# Design review: a minibinder for a bacterial GIY-YIG nuclease family protein

The target was a GIY-YIG nuclease family protein from bacteria.

Target sequence: MNNQRKRELKEAYRTSRPPMGVLSFRCVPTGESFLLASRNIPGDTNGVTFKLNSDYHPNRHLLELWRRYGEENFQVEVLEELDYRDESDDPADYKEELEQLRDLCLERDESASLLWK

Starting binder sequence: MSKEEKELYLEFLKKLKKMVENDEGKKNQKELAKSFNEIDEKTDDDSPQFLVELAVGGYINLIKEAAKDEEEAKKNKEKYLDALDVIIDIIEEQ

Modelled complex:
């Protein structure tokens, strides 16, 4: 095992500050959009896509649309990005702000719903 | 991190490792997705979730590269498995 690689990954894990914001999966043919407040936009994009491509997701309507229309007919968008206020801040500190931002995005789009709770 | 959370992370990561080692992606992917979803449901506020998401992102990249160039994907598979072992070690130490 490479101890240098392990130390580097631990430091990256401890200090990670991925882009955060409101992520949308939009079914283009129907116009329906599924939103989540994300503390890790790349991670959540990959996680949702992985579950849908594995024919499993707790959002049954989203999964039904994914089965019917396929990944190529979805548009993955960052609707709003939330900036870190302090370089030492942990993404977990922004959970409520991200949820408020997501709720604002929901209010402005009649075709949007929560991707999950 | 609770003992139950640690076991969920390790169960997922070890299943993922085994699936990649044995080229069993198509066969076991739905069970792996269920395991990953259990992590999402039970550990939303837990910082180790970043490491699990990194492992999932790496896997997605690995299968995309295999679709383009199978020889390069073999080299990247070994690198990915080594990285996955580091992630597992970090979580086991928690």
């Amino acid at each position: 095992m490479n101890n240098q690689r392990k130390r580097e990954l631990k430091e990256a894990y401890r200090t990670s500050r991925p882009p955060m914001g409101v992520l949308s999966f939009r079914c283009v043919p129907t116009g329906e959009s599924f939103l989540l407040a994300s503390r890790n936009i790349p991670g959540d994009t990959n996680g949702v896509t992985f579950k849908l491509n594995s024919d499993y997701h707790p959002n049954r309507h989203l999964l039904e649309l994914w089965r019917r229309y396929g990944e190529e007919n979805f548009q993955v968008e960052v609707l709003e990005e939330l900036d870190y206020r302090d370089e030492s801040d942990d993404p977990a500190d922004y959970k409520e702000e991200l949820e408020q931002l997501r709720d604002l995005c929901l209010e402005r789009d009649e075709s949007a719903s929560l991707l999950w709770k | 991190m609770s003992k139950e959370e640690k076991e969920l992370y390790l169960e997922f990561l070890k299943k993922l490792k085994k699936m990649v080692e044995n080229d069993e992606g198509k066969k076991n992917q739905k069970e792996l997705a269920k395991s990953f979803n259990e992590i999402d449901e039970k550990t939303d506020d837990d910082s180790p979730q970043f490491l699990v998401e990194l492992a999932v992102g790496g896997y997605i990249n690995l299968i995309k590269e295999a679709a383009k160039d199978e020889e390069e994907a073999k080299k990247n598979k070994e690198k990915y498995l080594d990285a996955l072992d580091v992630i597992i070690d970090i979580i086991e130490e928690q």

Every structure and effect reported here was computed from a prediction of the complex, not measured.

## K79E

Binder K79, in helix 4, only grazed target R5. With K79E present, the binder's predicted hold stayed about the same, and the starting design remained the incumbent. E79 found no lasting partner, which suggested that charge mattered little here.

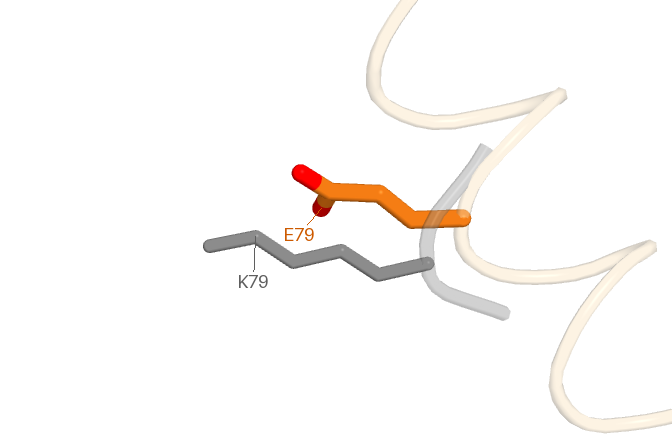
K79E, with no target residue near enough to draw; close-ups show old side chains in gray, new ones in orange and target residues in blue. In every panel, a dashed line is a polar contact in that particular model; the text goes by what most predictions agree on, which may be fewer bonds.

## Q29M and D45E

Binder Q29, in helix 2, lay against target F50 and S54 and hydrogen-bonded to S54, while loop residue D45 formed salt bridges with target R39 and K95. Compared with the incumbent, this candidate showed little change in predicted affinity and was not kept. M29 retained the packing without the hydrogen bond, E45 lost both bridges, and binder V56 reached target N46. Those polar links seemed dispensable, unless gains masked their loss.

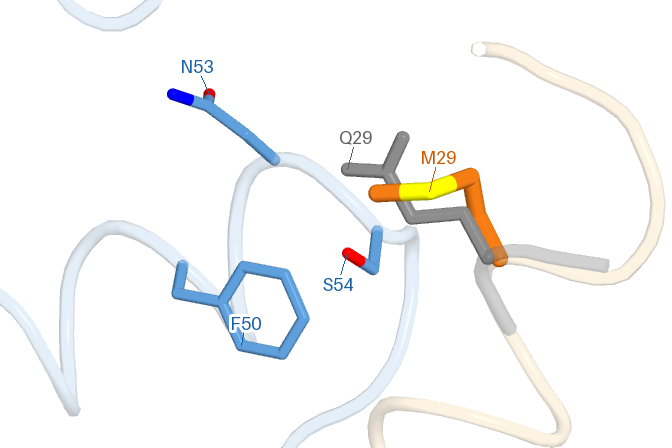
Q29M beside target F50, N53 and S54.

## Q29Y and D44E

This candidate replaced binder Q29, the partner of target F50 and S54, along with loop residue D44, which had no stable contact. Predicted binding deteriorated sharply, and the incumbent stood. Y29 kept both neighbours but not the hydrogen bond, E44 stayed unengaged, and binder L51 and I87 left target L9. The bulky ring may have shifted the binder, though neither mutation was tested alone.

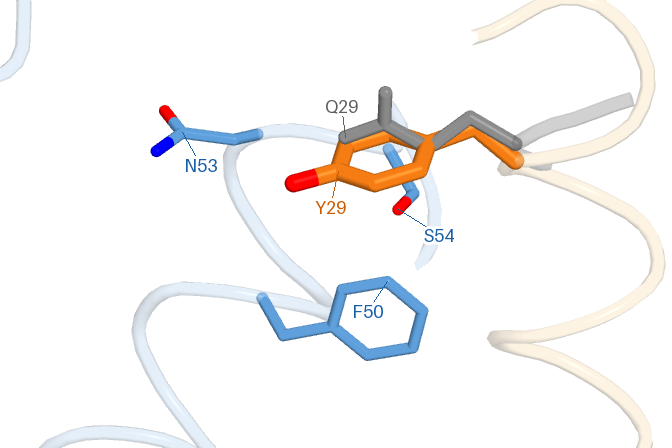
Q29Y beside target F50, N53 and S54.

## A33M

Binder A33, in helix 2, rested on target Y56. With A33M, modelled binding weakened greatly, and the mutation was dropped. M33 touched target F50, K51, S54 and Y56, but binder Q29 lost target F50 and binder K30 lost its salt bridge to target D55. The longer side chain probably wedged its neighbours away.

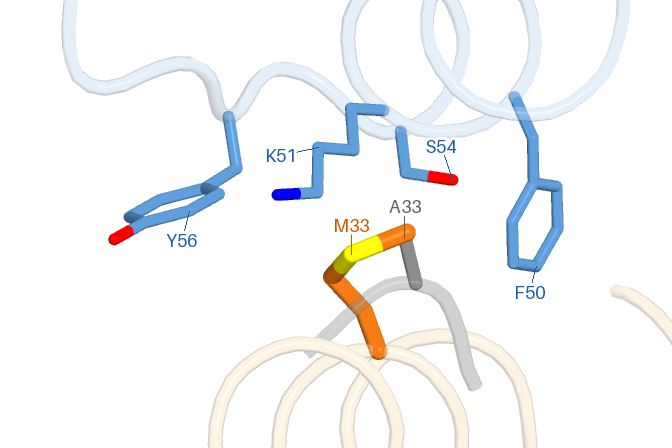
A33M among target F50, K51, S54 and Y56.

## A83W

Binder A83, in helix 4, lay just within reach of target R5. A83W seemed to leave predicted affinity where it was and was not adopted. Even tryptophan only brushed target L9, so the position probably lay at the interface's edge.

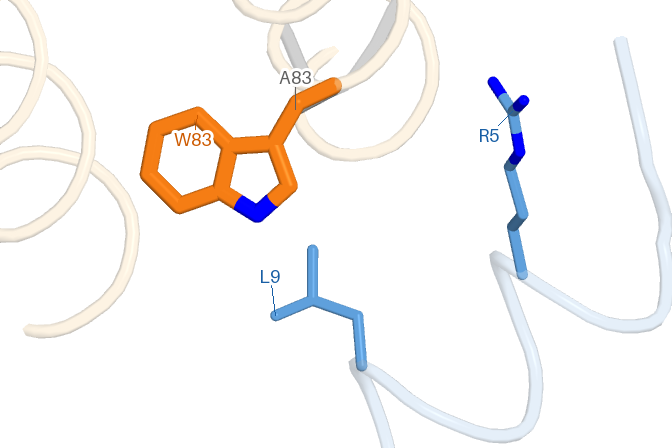
A83W near target R5 and L9.

## G57T

Binder G57, in helix 3, made marginal contact with target N46. The G57T variant was predicted to bind about as tightly as the incumbent, which stayed. T57 still only skimmed N46, apparently fitting without adding much. Elsewhere, binder D44 gained a salt bridge to target K95, and binder I87 left target L9.

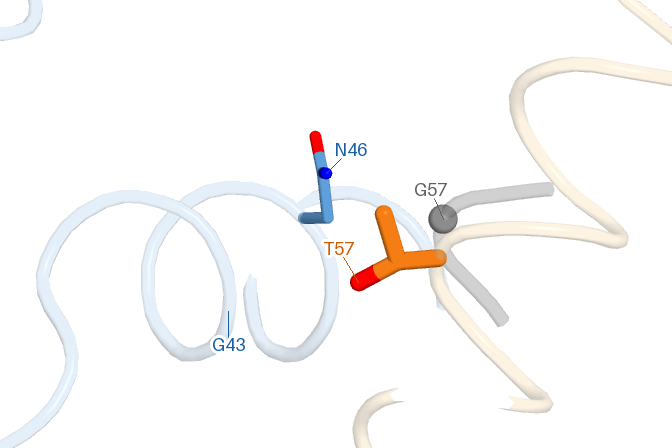
G57T near target G43 and N46.

## N37W and I60E

Binder N37, in helix 2, hydrogen-bonded to target K51 and sat against K51, Y56 and P58; binder I60, in helix 3, touched target N46. Once both mutations were present, the predicted hold loosened greatly, and both were discarded. W37 kept target Y56 and P58 but lost K51, while E60 traded target N46 for F50. The missing hydrogen bond, a carboxylate against an aromatic ring, or both could have been responsible.

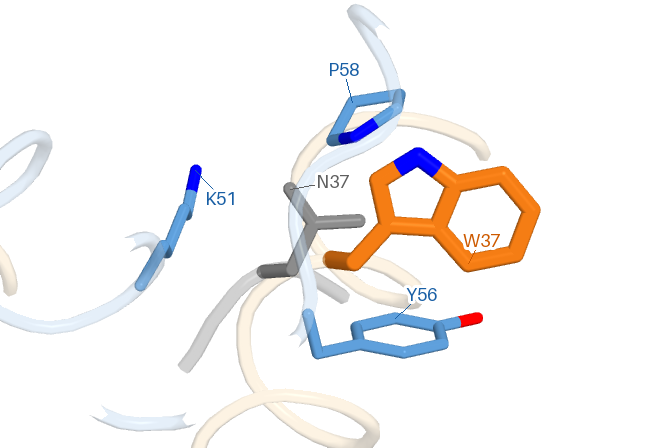
N37W beside target K51, Y56 and P58.

## I60M

Binder I60, whose only partner was target N46, was next mutated alone. Relative to the incumbent, the binder carrying I60M showed a gain in predicted affinity and took its place. M60 kept N46 and extended to target T49 and F50. Flexible, unbranched methionine likely covered this patch better than isoleucine, without glutamate's charge.

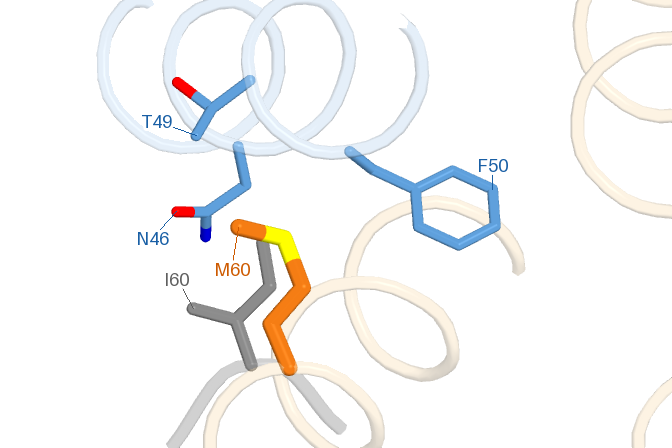
I60M beside target N46, T49 and F50.

## F36Y

Binder F36, in helix 2, covered target G47, F50 and K51. Predicted binding held steady with F36Y, so the I60M incumbent remained. Y36 made the same contacts, although binder S47 lost a hydrogen bond to target Y13. The added hydroxyl apparently offered little.

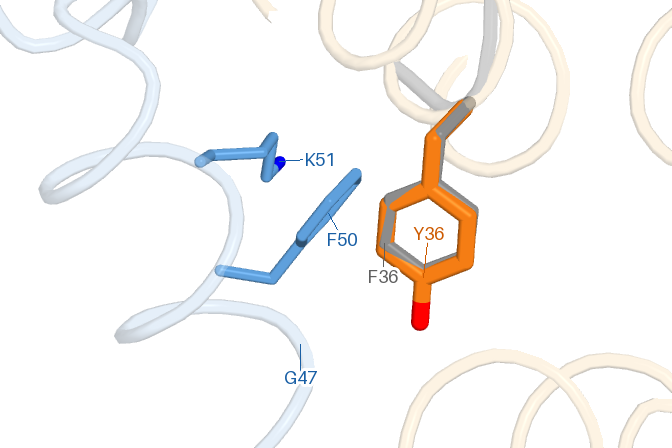
F36Y beside target G47, F50 and K51.

## A33I and E41Q

In the incumbent's helix 2, A33 touched target K51 and Y56, and E41 leaned on target W116. With A33I and E41Q, computed binding weakened greatly, and neither was kept. I33 met target F50, S54 and Y56, while Q41 lost W116. As with A33M, binder Q29 and K30 parted from target F50 and D55, respectively. That pointed to crowding at position 33, though E41Q may have contributed.

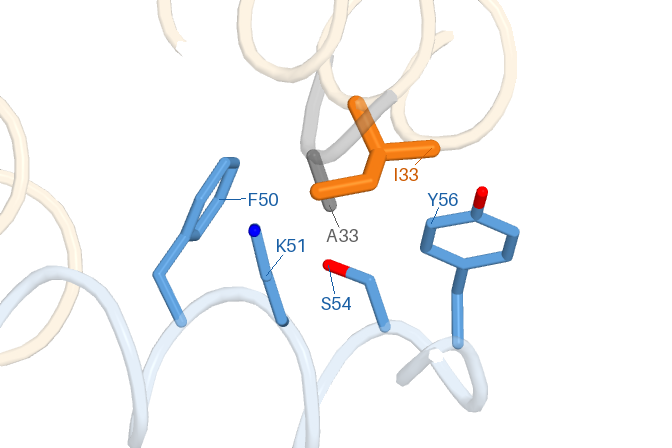
A33I among target F50, K51, S54 and Y56.

## E41F

Binder E41, the neighbour of target W116, was then changed alone. E41F appeared to leave predicted affinity lower and was rejected. F41 still lay against W116, so the contacts did not explain the decline.

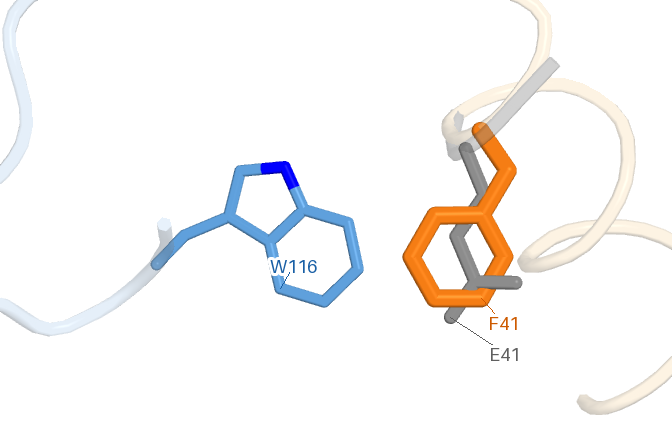
E41F beside target W116.

## N37Q and I90M

Binder N37 hydrogen-bonded to target K51 and touched K51, Y56, P58 and now W116; binder I90, in helix 4, contacted target K6, L9 and K10. The double variant was predicted to bind more tightly and became the incumbent, retaining I60M.

Q37 gave up W116 but kept the other contacts, including the hydrogen bond that tryptophan had lost. M90 settled on target K10 and Y13. Binder L54 also reached Y13, and binder D45 gained a salt bridge to target K95, while binder E93 lost one to target K6. A longer amide or fuller coverage of Y13 may have helped, but the mutations' effects could not be separated.

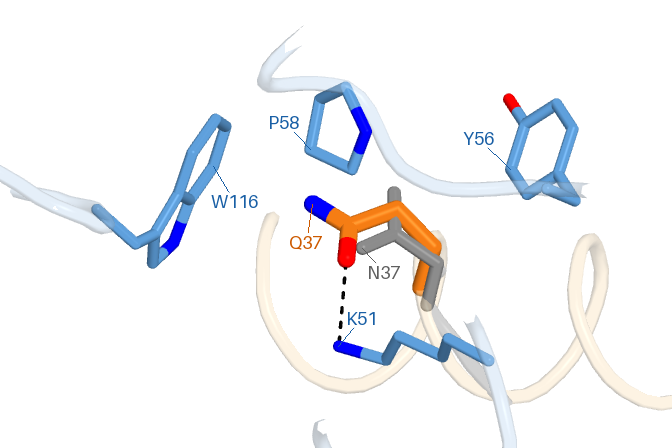
N37Q with target K51, Y56, P58 and W116.

## F50K

The binder's own F50, in helix 3, rested against target Y13. With F50K in place, the predicted hold loosened, and the incumbent stood. K50 touched target Y13 and P18 and hydrogen-bonded to the side chain and backbone of S16. However, binder F36 left target F50 and binder I87 left Y13. The new polar bonds probably failed to repay the lost hydrophobic packing.

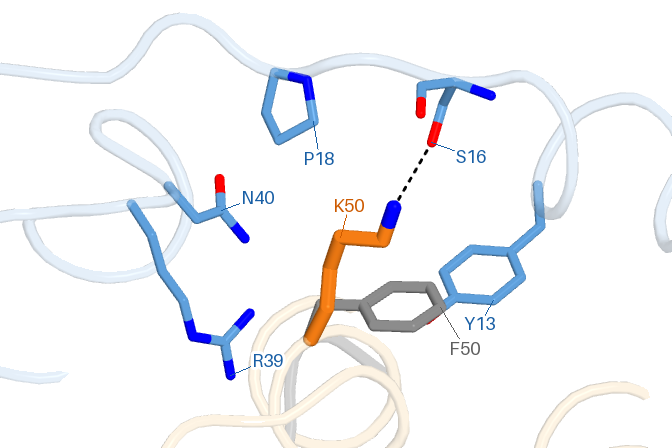
Binder F50K with target Y13, S16, P18, R39 and N40.

## Q29S and F36L

Binder Q29 engaged target F50 and S54, and binder F36 spanned target G47, F50 and K51. Against the incumbent, this candidate showed essentially unchanged predicted affinity and was set aside. S29 lost the packing but hydrogen-bonded to S54 through its side chain and backbone, and L36 kept F50 and K51. The smaller residues seemed to preserve enough of each role.

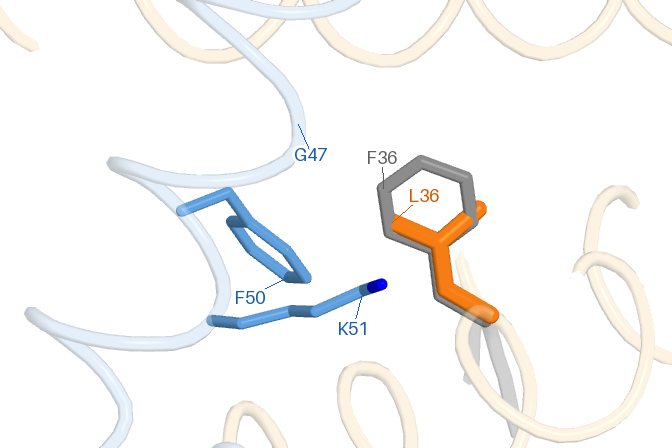
F36L beside target G47, F50 and K51.

## F50K and E53L

Binder F50 touched target Y13. Binder E53, also in helix 3, hydrogen-bonded to target N40 and lay on G43, near the like-charged target D44. Modelled binding deteriorated, and the pair was dropped. K50 again bonded to target S16 but now left Y13, while L53 kept G43, lost N40 and made a backbone hydrogen bond with target N46. Binder Q29 lost its contacts. Removing the likely repulsion did not rescue F50K, and the effect of E53L alone remained unknown.

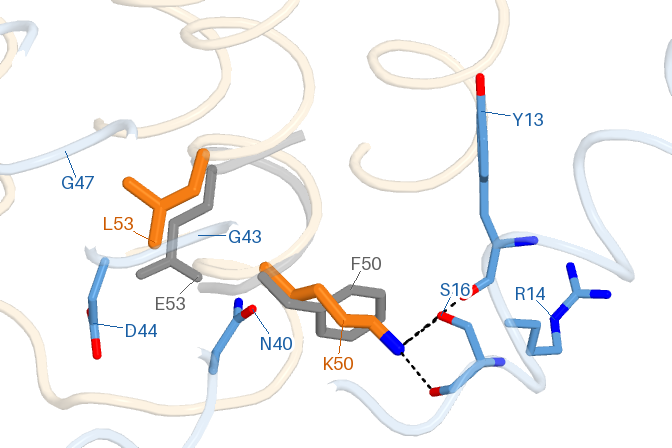
Binder E53L and F50K with target Y13, S16, N40, G43 and D44.

## D45H and D89E

Binder D45 had a backbone hydrogen bond with target R39 and a salt bridge to K95; binder D89, in helix 4, paired with target K6 and K10. With both mutations, predicted binding weakened, and the incumbent was retained. E89 kept both salt bridges. H45 kept R39 but exchanged K95 for target W116, while binder E41 left W116 and binder F50 left target Y13. The loop mutation looked the likelier cause, though it was not isolated.

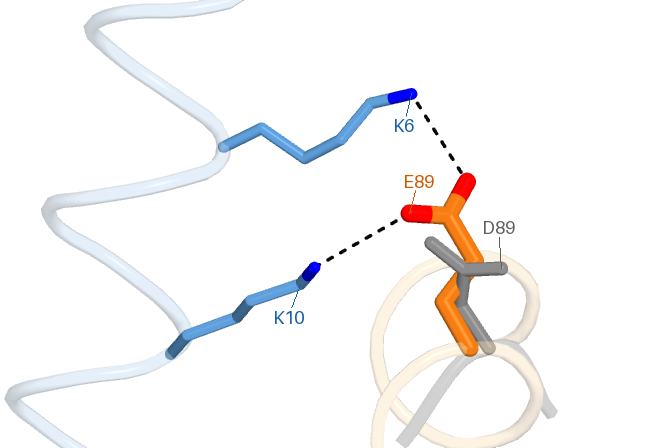
D89E beside target K6 and K10.

## The design with N37Q, I60M and I90M

The best design carried N37Q, I60M and I90M. It was predicted to bind far better than the start, with a confidently modelled interface.

Final binder sequence: MSKEEKELYLEFLKKLKKMVENDEGKKNQKELAKSFQEIDEKTDDDSPQFLVELAVGGYMNLIKEAAKDEEEAKKNKEKYLDALDVIIDMIEEQ

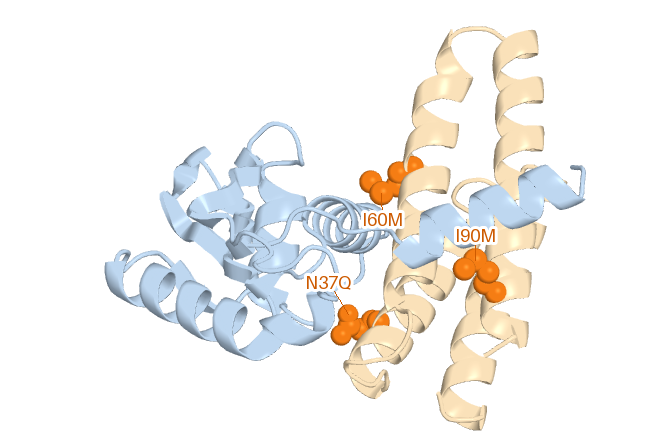
The final complex, with the target pale blue, the binder pale orange and the N37Q, I60M and I90M side chains as orange spheres.

## What the predictions favored

The predictions favored hydrophobic cover over target F50, supplied by binder L32, F36, V56, Y59 and M60. Methionine at 60 was the only gain traced to a single mutation; position 36 tolerated tyrosine or, alongside Q29S, leucine. Around target K51 and Y56, the preferred binder had a small alanine at 33, a hydrogen-bonding amide at 37 and an acid at 40.

Binder F50, L51, L54, V86, I87 and M90 formed another hydrophobic patch around target Y13. Binder acids D45, D89 and E93 met target lysines, although the salt bridges of D45 were once lost without evident cost. Binder positions 57, 79 and 83 were indifferent to the mutations tried.

The predictions argued against a larger side chain at binder position 33, phenylalanine at 41 and lysine at 50. Q29Y with D44E, N37W with I60E, and D45H with D89E were disfavored as pairs. Extra contacts were a poor guide when, as with A33M and F50K, they came at the expense of existing ones.